Designing a minibinder against a general stress protein

The target, a general stress protein from Alphaproteobacteria: MTDKTHTEKLRRALFDTLDDERTGMLGVQGSPDHMQPMTHFFDPDTQVLWFISGRDTDLVKQVKASPHKAHFTVTAGDRSLYACISGQLAQVENRAKLEELWSPVAAMWFDGDIDDPNVALLSMPLSEAAVWTVEAGALRFGMEMVRGAAGAHDPDLGEHGVLEFSRVA

The starting design, a 72-residue minibinder: NNMSLEEIREFLRELAYIIIQISISIKSLKNALEEYDLSDDDKKEIKSIIESLKETNEKLDEIYLKYKKKLR

The two are predicted to dock like this:
Amino acid sequence: MTDKTHTEKLRRALFDTLDDERTGMLGVQGSPDHMQPMTHFFDPDTQVLWFISGRDTDLVKQVKASPHKAHFTVTAGDRSLYACISGQLAQVENRAKLEELWSPVAAMWFDGDIDDPNVALLSMPLSEAAVWTVEAGALRFGMEMVRGAAGAHDPDLGEHGVLEFSRVA
Amino acid sequence: NNMSLEEIREFLRELAYIIIQISISIKSLKNALEEYDLSDDDKKEIKSIIESLKETNEKLDEIYLKYKKKLR
């Protein structure tokens, strides 16, 4: 046992990756549009992903009328972790939060104009995340899934788990 | 008081959710002012409701910050 310890280890690894990385791919579930790269801001205490985007993008238009289930993917820079995170993506009006997140990097996307009417604040409280970890040795072998080929097959190449972020609502 | 660190985190998550729901409602009401041909009286009332919701979020944010400090 220690499923709780395993889950907590994966949670910490996911949260570390969300803090270390600045972008991932975001898309609304069931949308005919492709996922798009997004700079994220993650709050580990509340387990909310925040995004600042343009009001006229296809992504924002899809959630303008109501929240929608969405997926956000992130990969650790050393490729030791891959994750697909789901939650309800919504456009919000919250000036205090926008000011909190408005950083030099965010300012570059809108020429420093936080009052640009094209600025859209999005929230995605985490609901679930599928997480895969990959051991450093496995990365060296190139991790292609070719059964019966000359490649090594080692069941200790990584871990997988699904994390639930209970809103319990 | 008697709250554990995990209970504080759970409370902060609930507050954040409530603040987000209010923020969505504010955005929806602002969209309605642009989308629908409302009477002048109804526009004034909706704008007043928006301000009340913003004030509510400010109070919730004060409580949020108070408890967030307890995590450090």

The site on the target spans strand residues such as V48, W50 and A90, loop residues including T46, E93, N94 and R167, and the helical A96. The binder's first helix supplies most of the starting contacts, with help from its second. Every structure and every verdict on binding here comes from computation, not measurement. Each step makes substitutions in the working design, the best so far, and is judged against it.

The first step, R13E/I26H, is predicted to diminish binding. Binder R13 lay against target T46 and Q47, and I26 against target E93. The variant has no reliable docked position, so neither substitution can be singled out.

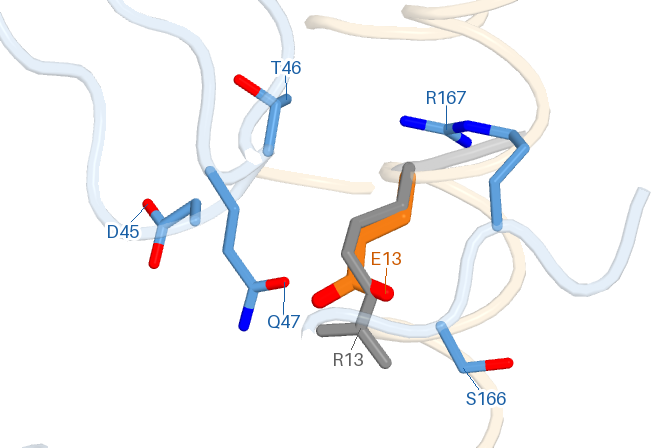
R13E overlaid on the earlier pose near target T46 and Q47, with the old side chain gray, the new one orange and target residues blue. Only one of the repeated predictions is pictured each time, with dashes for its possible hydrogen bonds; only those that persist from model to model count as bonds in the text.

A16S/S23H is computed to be unfavorable. Binder A16 rested on target T46, while S23 nestled against target V92 and hydrogen-bonded to E93 and N94. The new pose is uncertain, but a histidine ring may be too large for the serine's space.

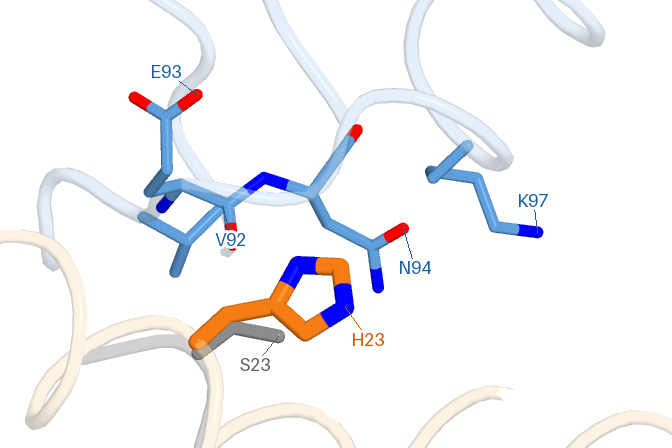
S23H overlaid on the earlier pose, beside target V92, E93 and N94.

With R13N/S23K, predicted affinity is lower, and no trustworthy complex emerges. Lysine might seem a natural partner for target E93, but it could crowd the backbone contact there. Shortening binder R13 beside target T46 may also contribute.

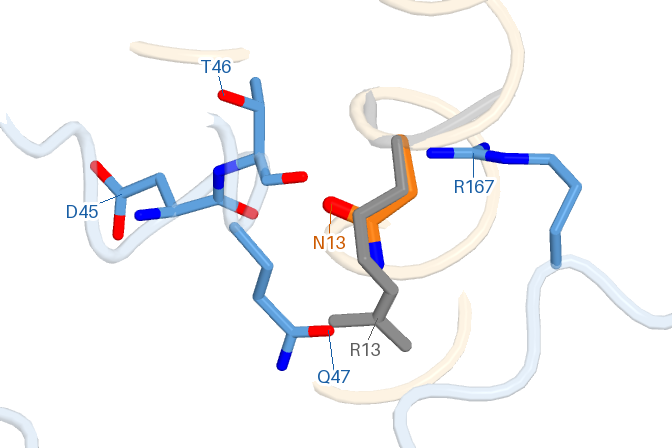
R13N overlaid on the earlier pose, near target T46 and Q47.

R13I/Y17D is predicted to boost binding and becomes the working design. Binder I13 keeps the arginine's contacts with target T46 and Q47. Where Y17 merely leaned on target R167, D17 forms a salt bridge. Adding a negative charge and removing a positive one near that arginine plausibly work together.

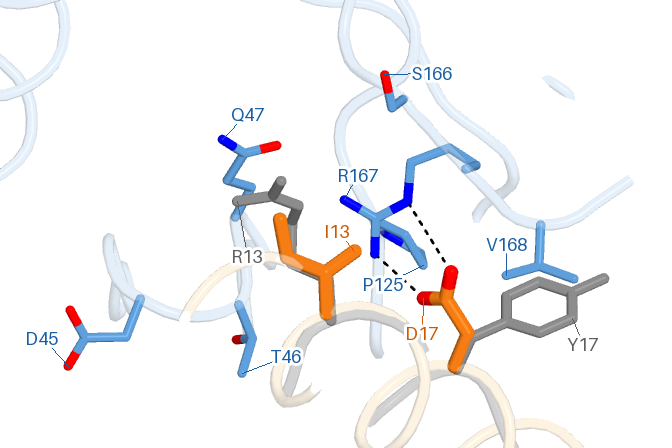
R13I and Y17D with target T46, Q47 and R167.

For A16Q/N57D the predicted effect is positive, and both are kept. Binder Q16 stays on target T46 with a longer side chain, while D57, on the second helix, only grazes target E93 and N94. Binder K68 also gains a salt bridge to target D43, so the benefit could have several sources.

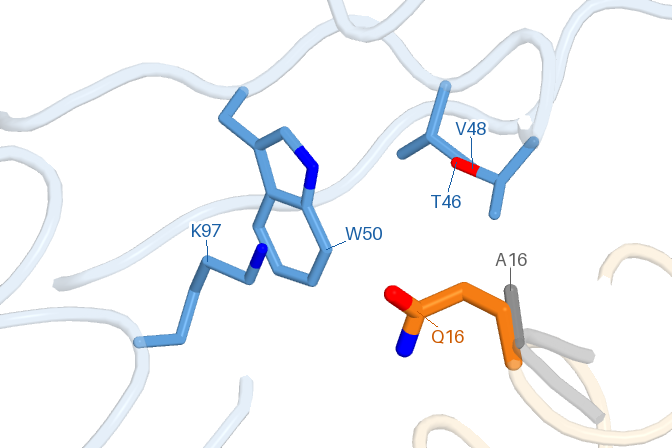
A16Q with target T46, V48 and W50.

I26V/D57N leaves predicted affinity about the same and is not adopted. Valine still meets target E93 as isoleucine did, and the restored asparagine only brushes target N94. This hints that the previous gain owes more to Q16, though valine could mask an effect.

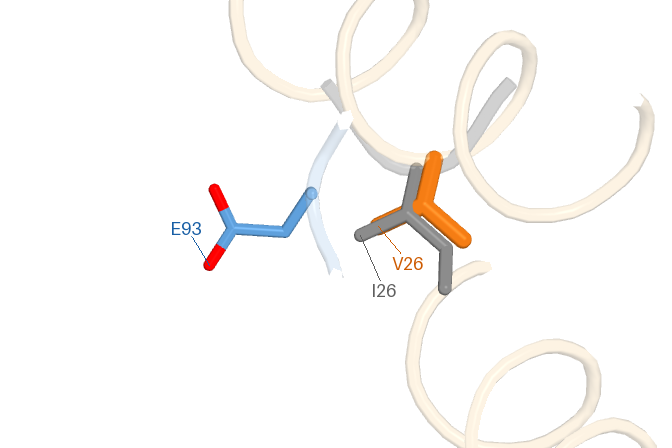
I26V beside target E93.

S23G is computed to be favorable and is carried forward. Glycine gives up the serine's contact with target V92 and its side-chain hydrogen bonds, but keeps the backbone-to-backbone hydrogen bond with E93. Elsewhere, binder D57 gains a hydrogen bond to target N94, and K30 stops resting on E93. Glycine usually costs a helix some stability, so a closer approach to the target may be what pays here.

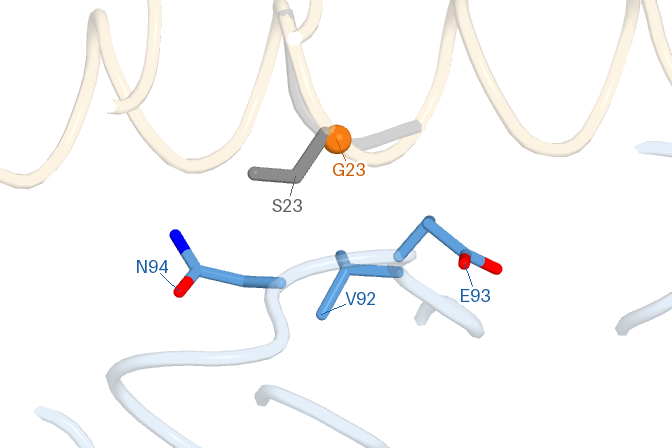
S23G beside target V92, E93 and N94.

D61L is predicted to diminish binding sharply. Binder D61, on the second helix, only skims target N94 and A96, yet with leucine the complex cannot be placed reliably. A branched hydrocarbon may suit this partly polar spot poorly, though such light contacts do not explain so large a loss.

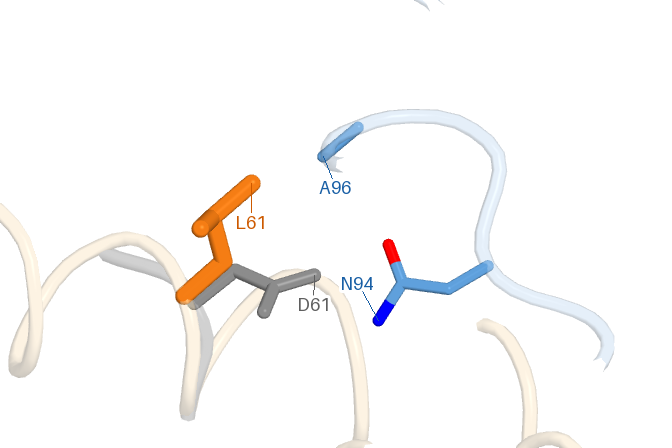
D61L overlaid on the earlier pose, near target N94 and A96.

L12F/Q16F gives much lower predicted affinity. Binder L12 hardly reached target T46, while Q16 by now lay against both T46 and W50. Two rigid rings may overfill the space, but without a dependable pose that remains a guess.

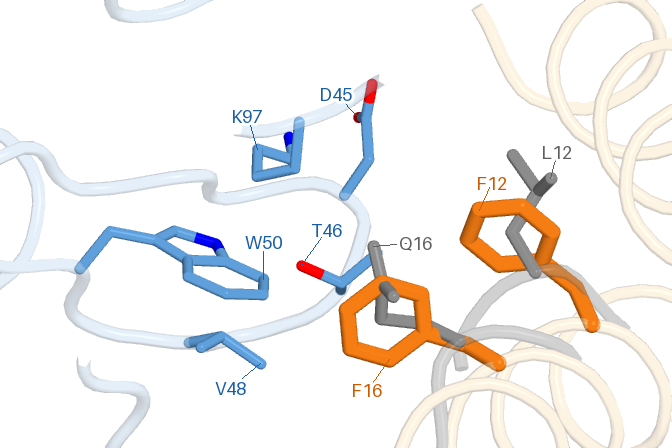
L12F and Q16F near target T46 and W50.

For K27S/S52E/K54R the predicted effect is positive, and all three join the working design. Binder K27 sat near the like charge of target R55. Serine removes that pairing, stays against target Q91 and hydrogen-bonds to the E93 backbone. Binder R54 forms a salt bridge with E93, which the lysine scarcely reached, while position 52 makes no lasting contact either way. Hydrogen bonds shift too: binder S28 gains one to the target's A65 backbone, N31 loses one to its K64 backbone, and D61 replaces D57 as the partner of target N94. Better charge matching is a plausible reason for the gain.

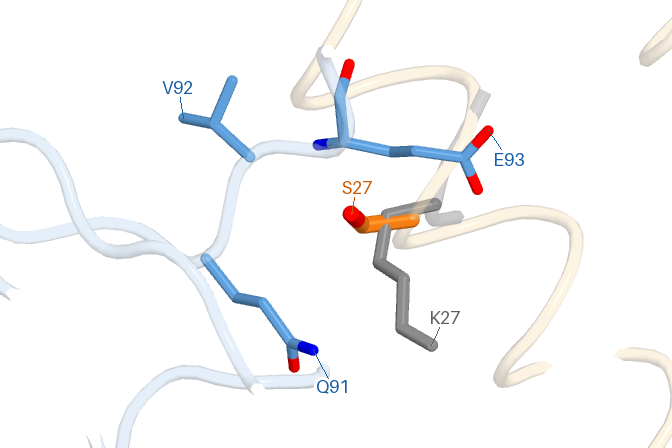
K27S with target Q91, V92 and E93.

N31A/E34F/D61L is computed to be strongly unfavorable, with no credible docking. It removes the side chains behind binder E34's salt bridge to target R55 and D61's hydrogen bond to target N94, and trims N31 near target K64. D61L was already damaging alone, so this says little about the other two.

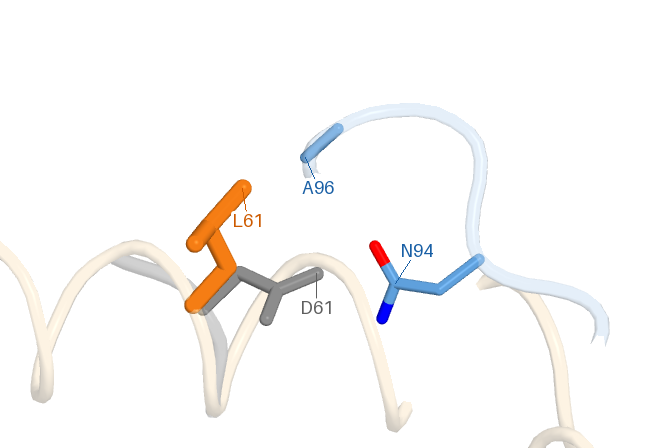
D61L overlaid on the earlier pose, beside target N94 and A96.

Predicted affinity drops with I13R/D17S/D61Q. Binder R13 touches target T46 and Q47, and Q61 keeps the aspartate's contacts with target N94 and A96. S17, however, loses the salt bridge to target R167 and just brushes V168, while Q16 slips off target W50. The lost charge pair is the likeliest cause, though it is not isolated.

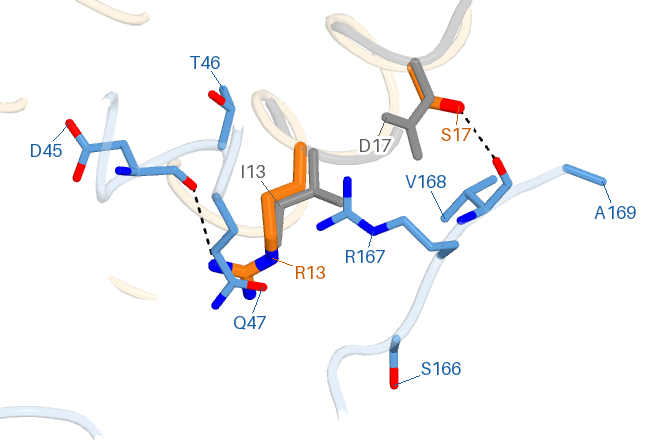
I13R and D17S with target T46, Q47, R167 and V168.

E34R/D57A/K68R is predicted to diminish binding severely, and leaves the pose unresolved. Binder E34 paired with target R55, so arginine would swap attraction for repulsion. D57 made only faint contact, and K68R keeps its charge but may not reproduce the lysine's salt bridges to target D43 and D45.

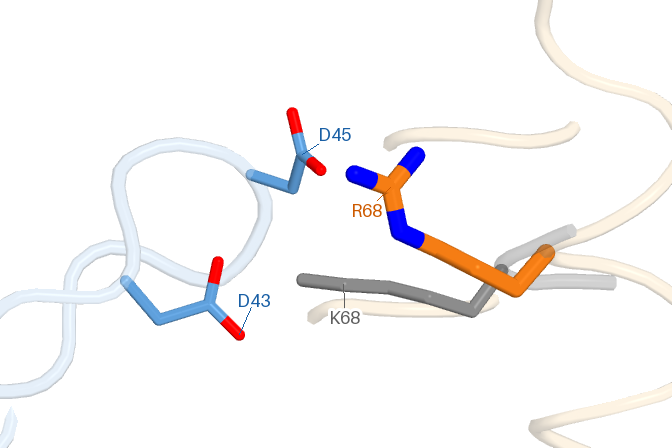
K68R overlaid on the earlier pose, near target D43 and D45.

With Y64F, predicted affinity is higher, and the substitution stays. The binder's ring still rests on target T46 but loses its hydrogen bond to D43. The contacts do not explain the gain; perhaps the hydroxyl cost more to strip of water than its bond repaid.

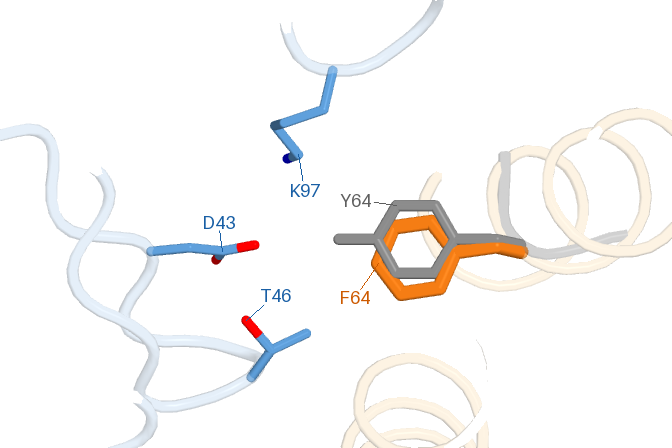
Y64F with target D43, T46 and K97.

E55K/K70L is computed to be essentially neutral and is set aside. Neither of these second-helix positions holds a steady contact with the target before or after, which fits the indifference even to a charge reversal.

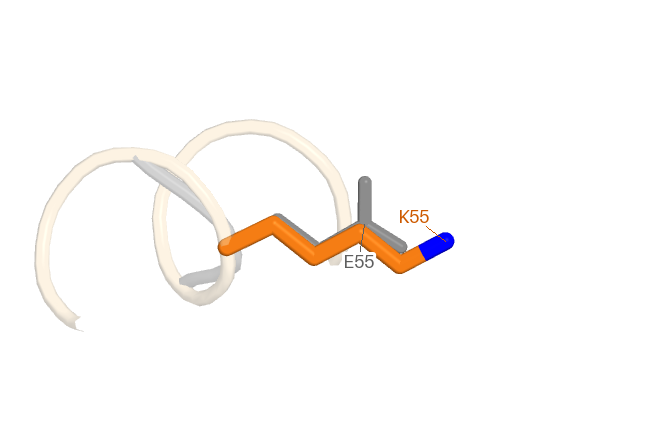
E55K, with no target residue close enough to draw.

The predicted effect of G23F is strongly negative. Binder G23 lay close enough to bond backbone to backbone with target E93, and with phenylalanine no convincing complex forms. Together with the histidine and lysine variants, this suggests there is no room for bulk here.

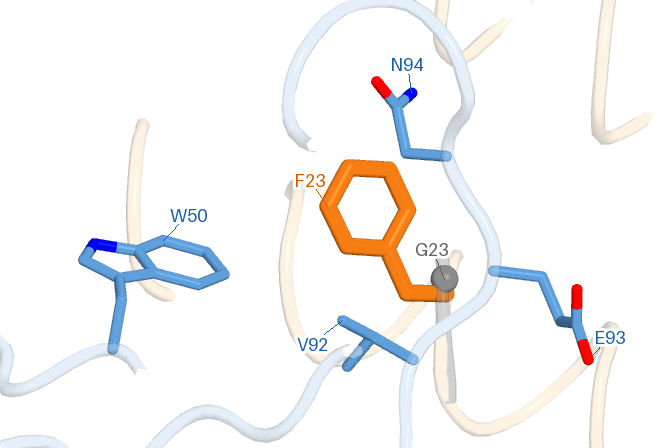
G23F near target W50, V92, E93 and N94.

S28A makes no real difference to predicted binding, so serine stays. Alanine loses the hydrogen bond to the target's A65 backbone and retains only a glancing contact. That bond appears dispensable, or is offset by alanine's preference for helices.

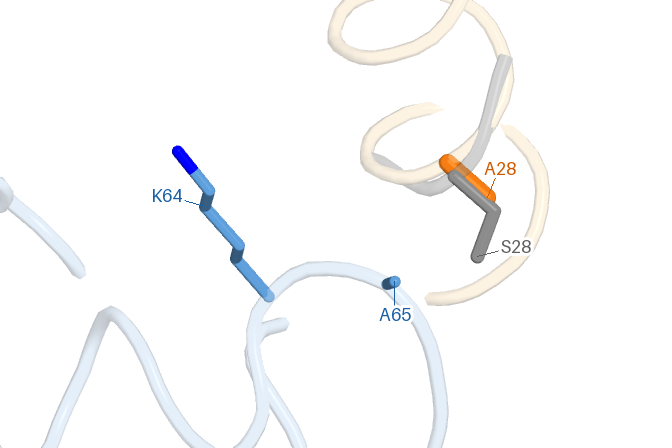
S28A beside target K64 and A65.

The best design overall carries R13I/A16Q/Y17D/S23G/K27S/S52E/K54R/N57D/Y64F. It has a confidently modelled interface and is predicted to bind far better than the start.

Its sequence: NNMSLEEIREFLIELQDIIIQIGISISSLKNALEEYDLSDDDKKEIKSIIEELRETDEKLDEIFLKYKKKLR

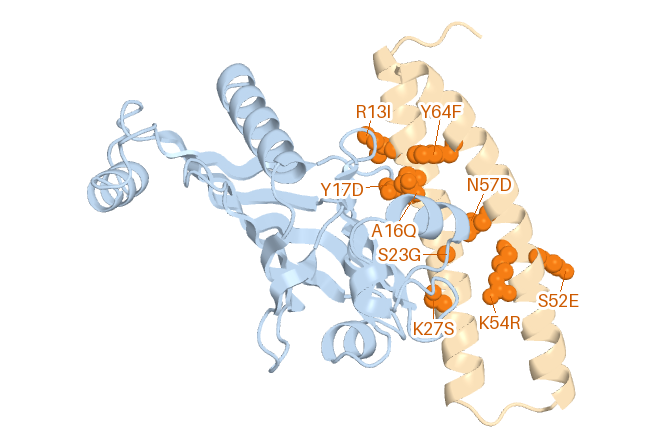
The final complex, with the target pale blue, the binder pale orange and side chains that differ from the start as orange spheres.

For this target, the predictions favor a first helix with a nonpolar middle and a close backbone approach. Binder I20 covers target V48, W50 and S123, and I24 covers P67 and A90, though neither was varied. Position 23 does best as glycine, bonded to the target's E93 backbone, with a small polar S27 nearby. Around target T46, the favored set is binder I13, Q16 and F64.

Around that center, the predictions favor complementary charges: acidic binder residues at 17 and 34 for target R167 and R55, and basic ones at 30 and 54 for E93 and at 68 for D43 and D45. Position 61 is best left as aspartate, hydrogen-bonded to target N94. Most of the charge evidence comes from combined substitutions, so it is less certain than that for positions 23, 61 and 64.

The predictions argue against bulk at binder position 23, leucine at 61, phenylalanines at 12 and 16 together, and probably positive charge facing target R55. Positions 28, 55 and 70 appear to leave more freedom.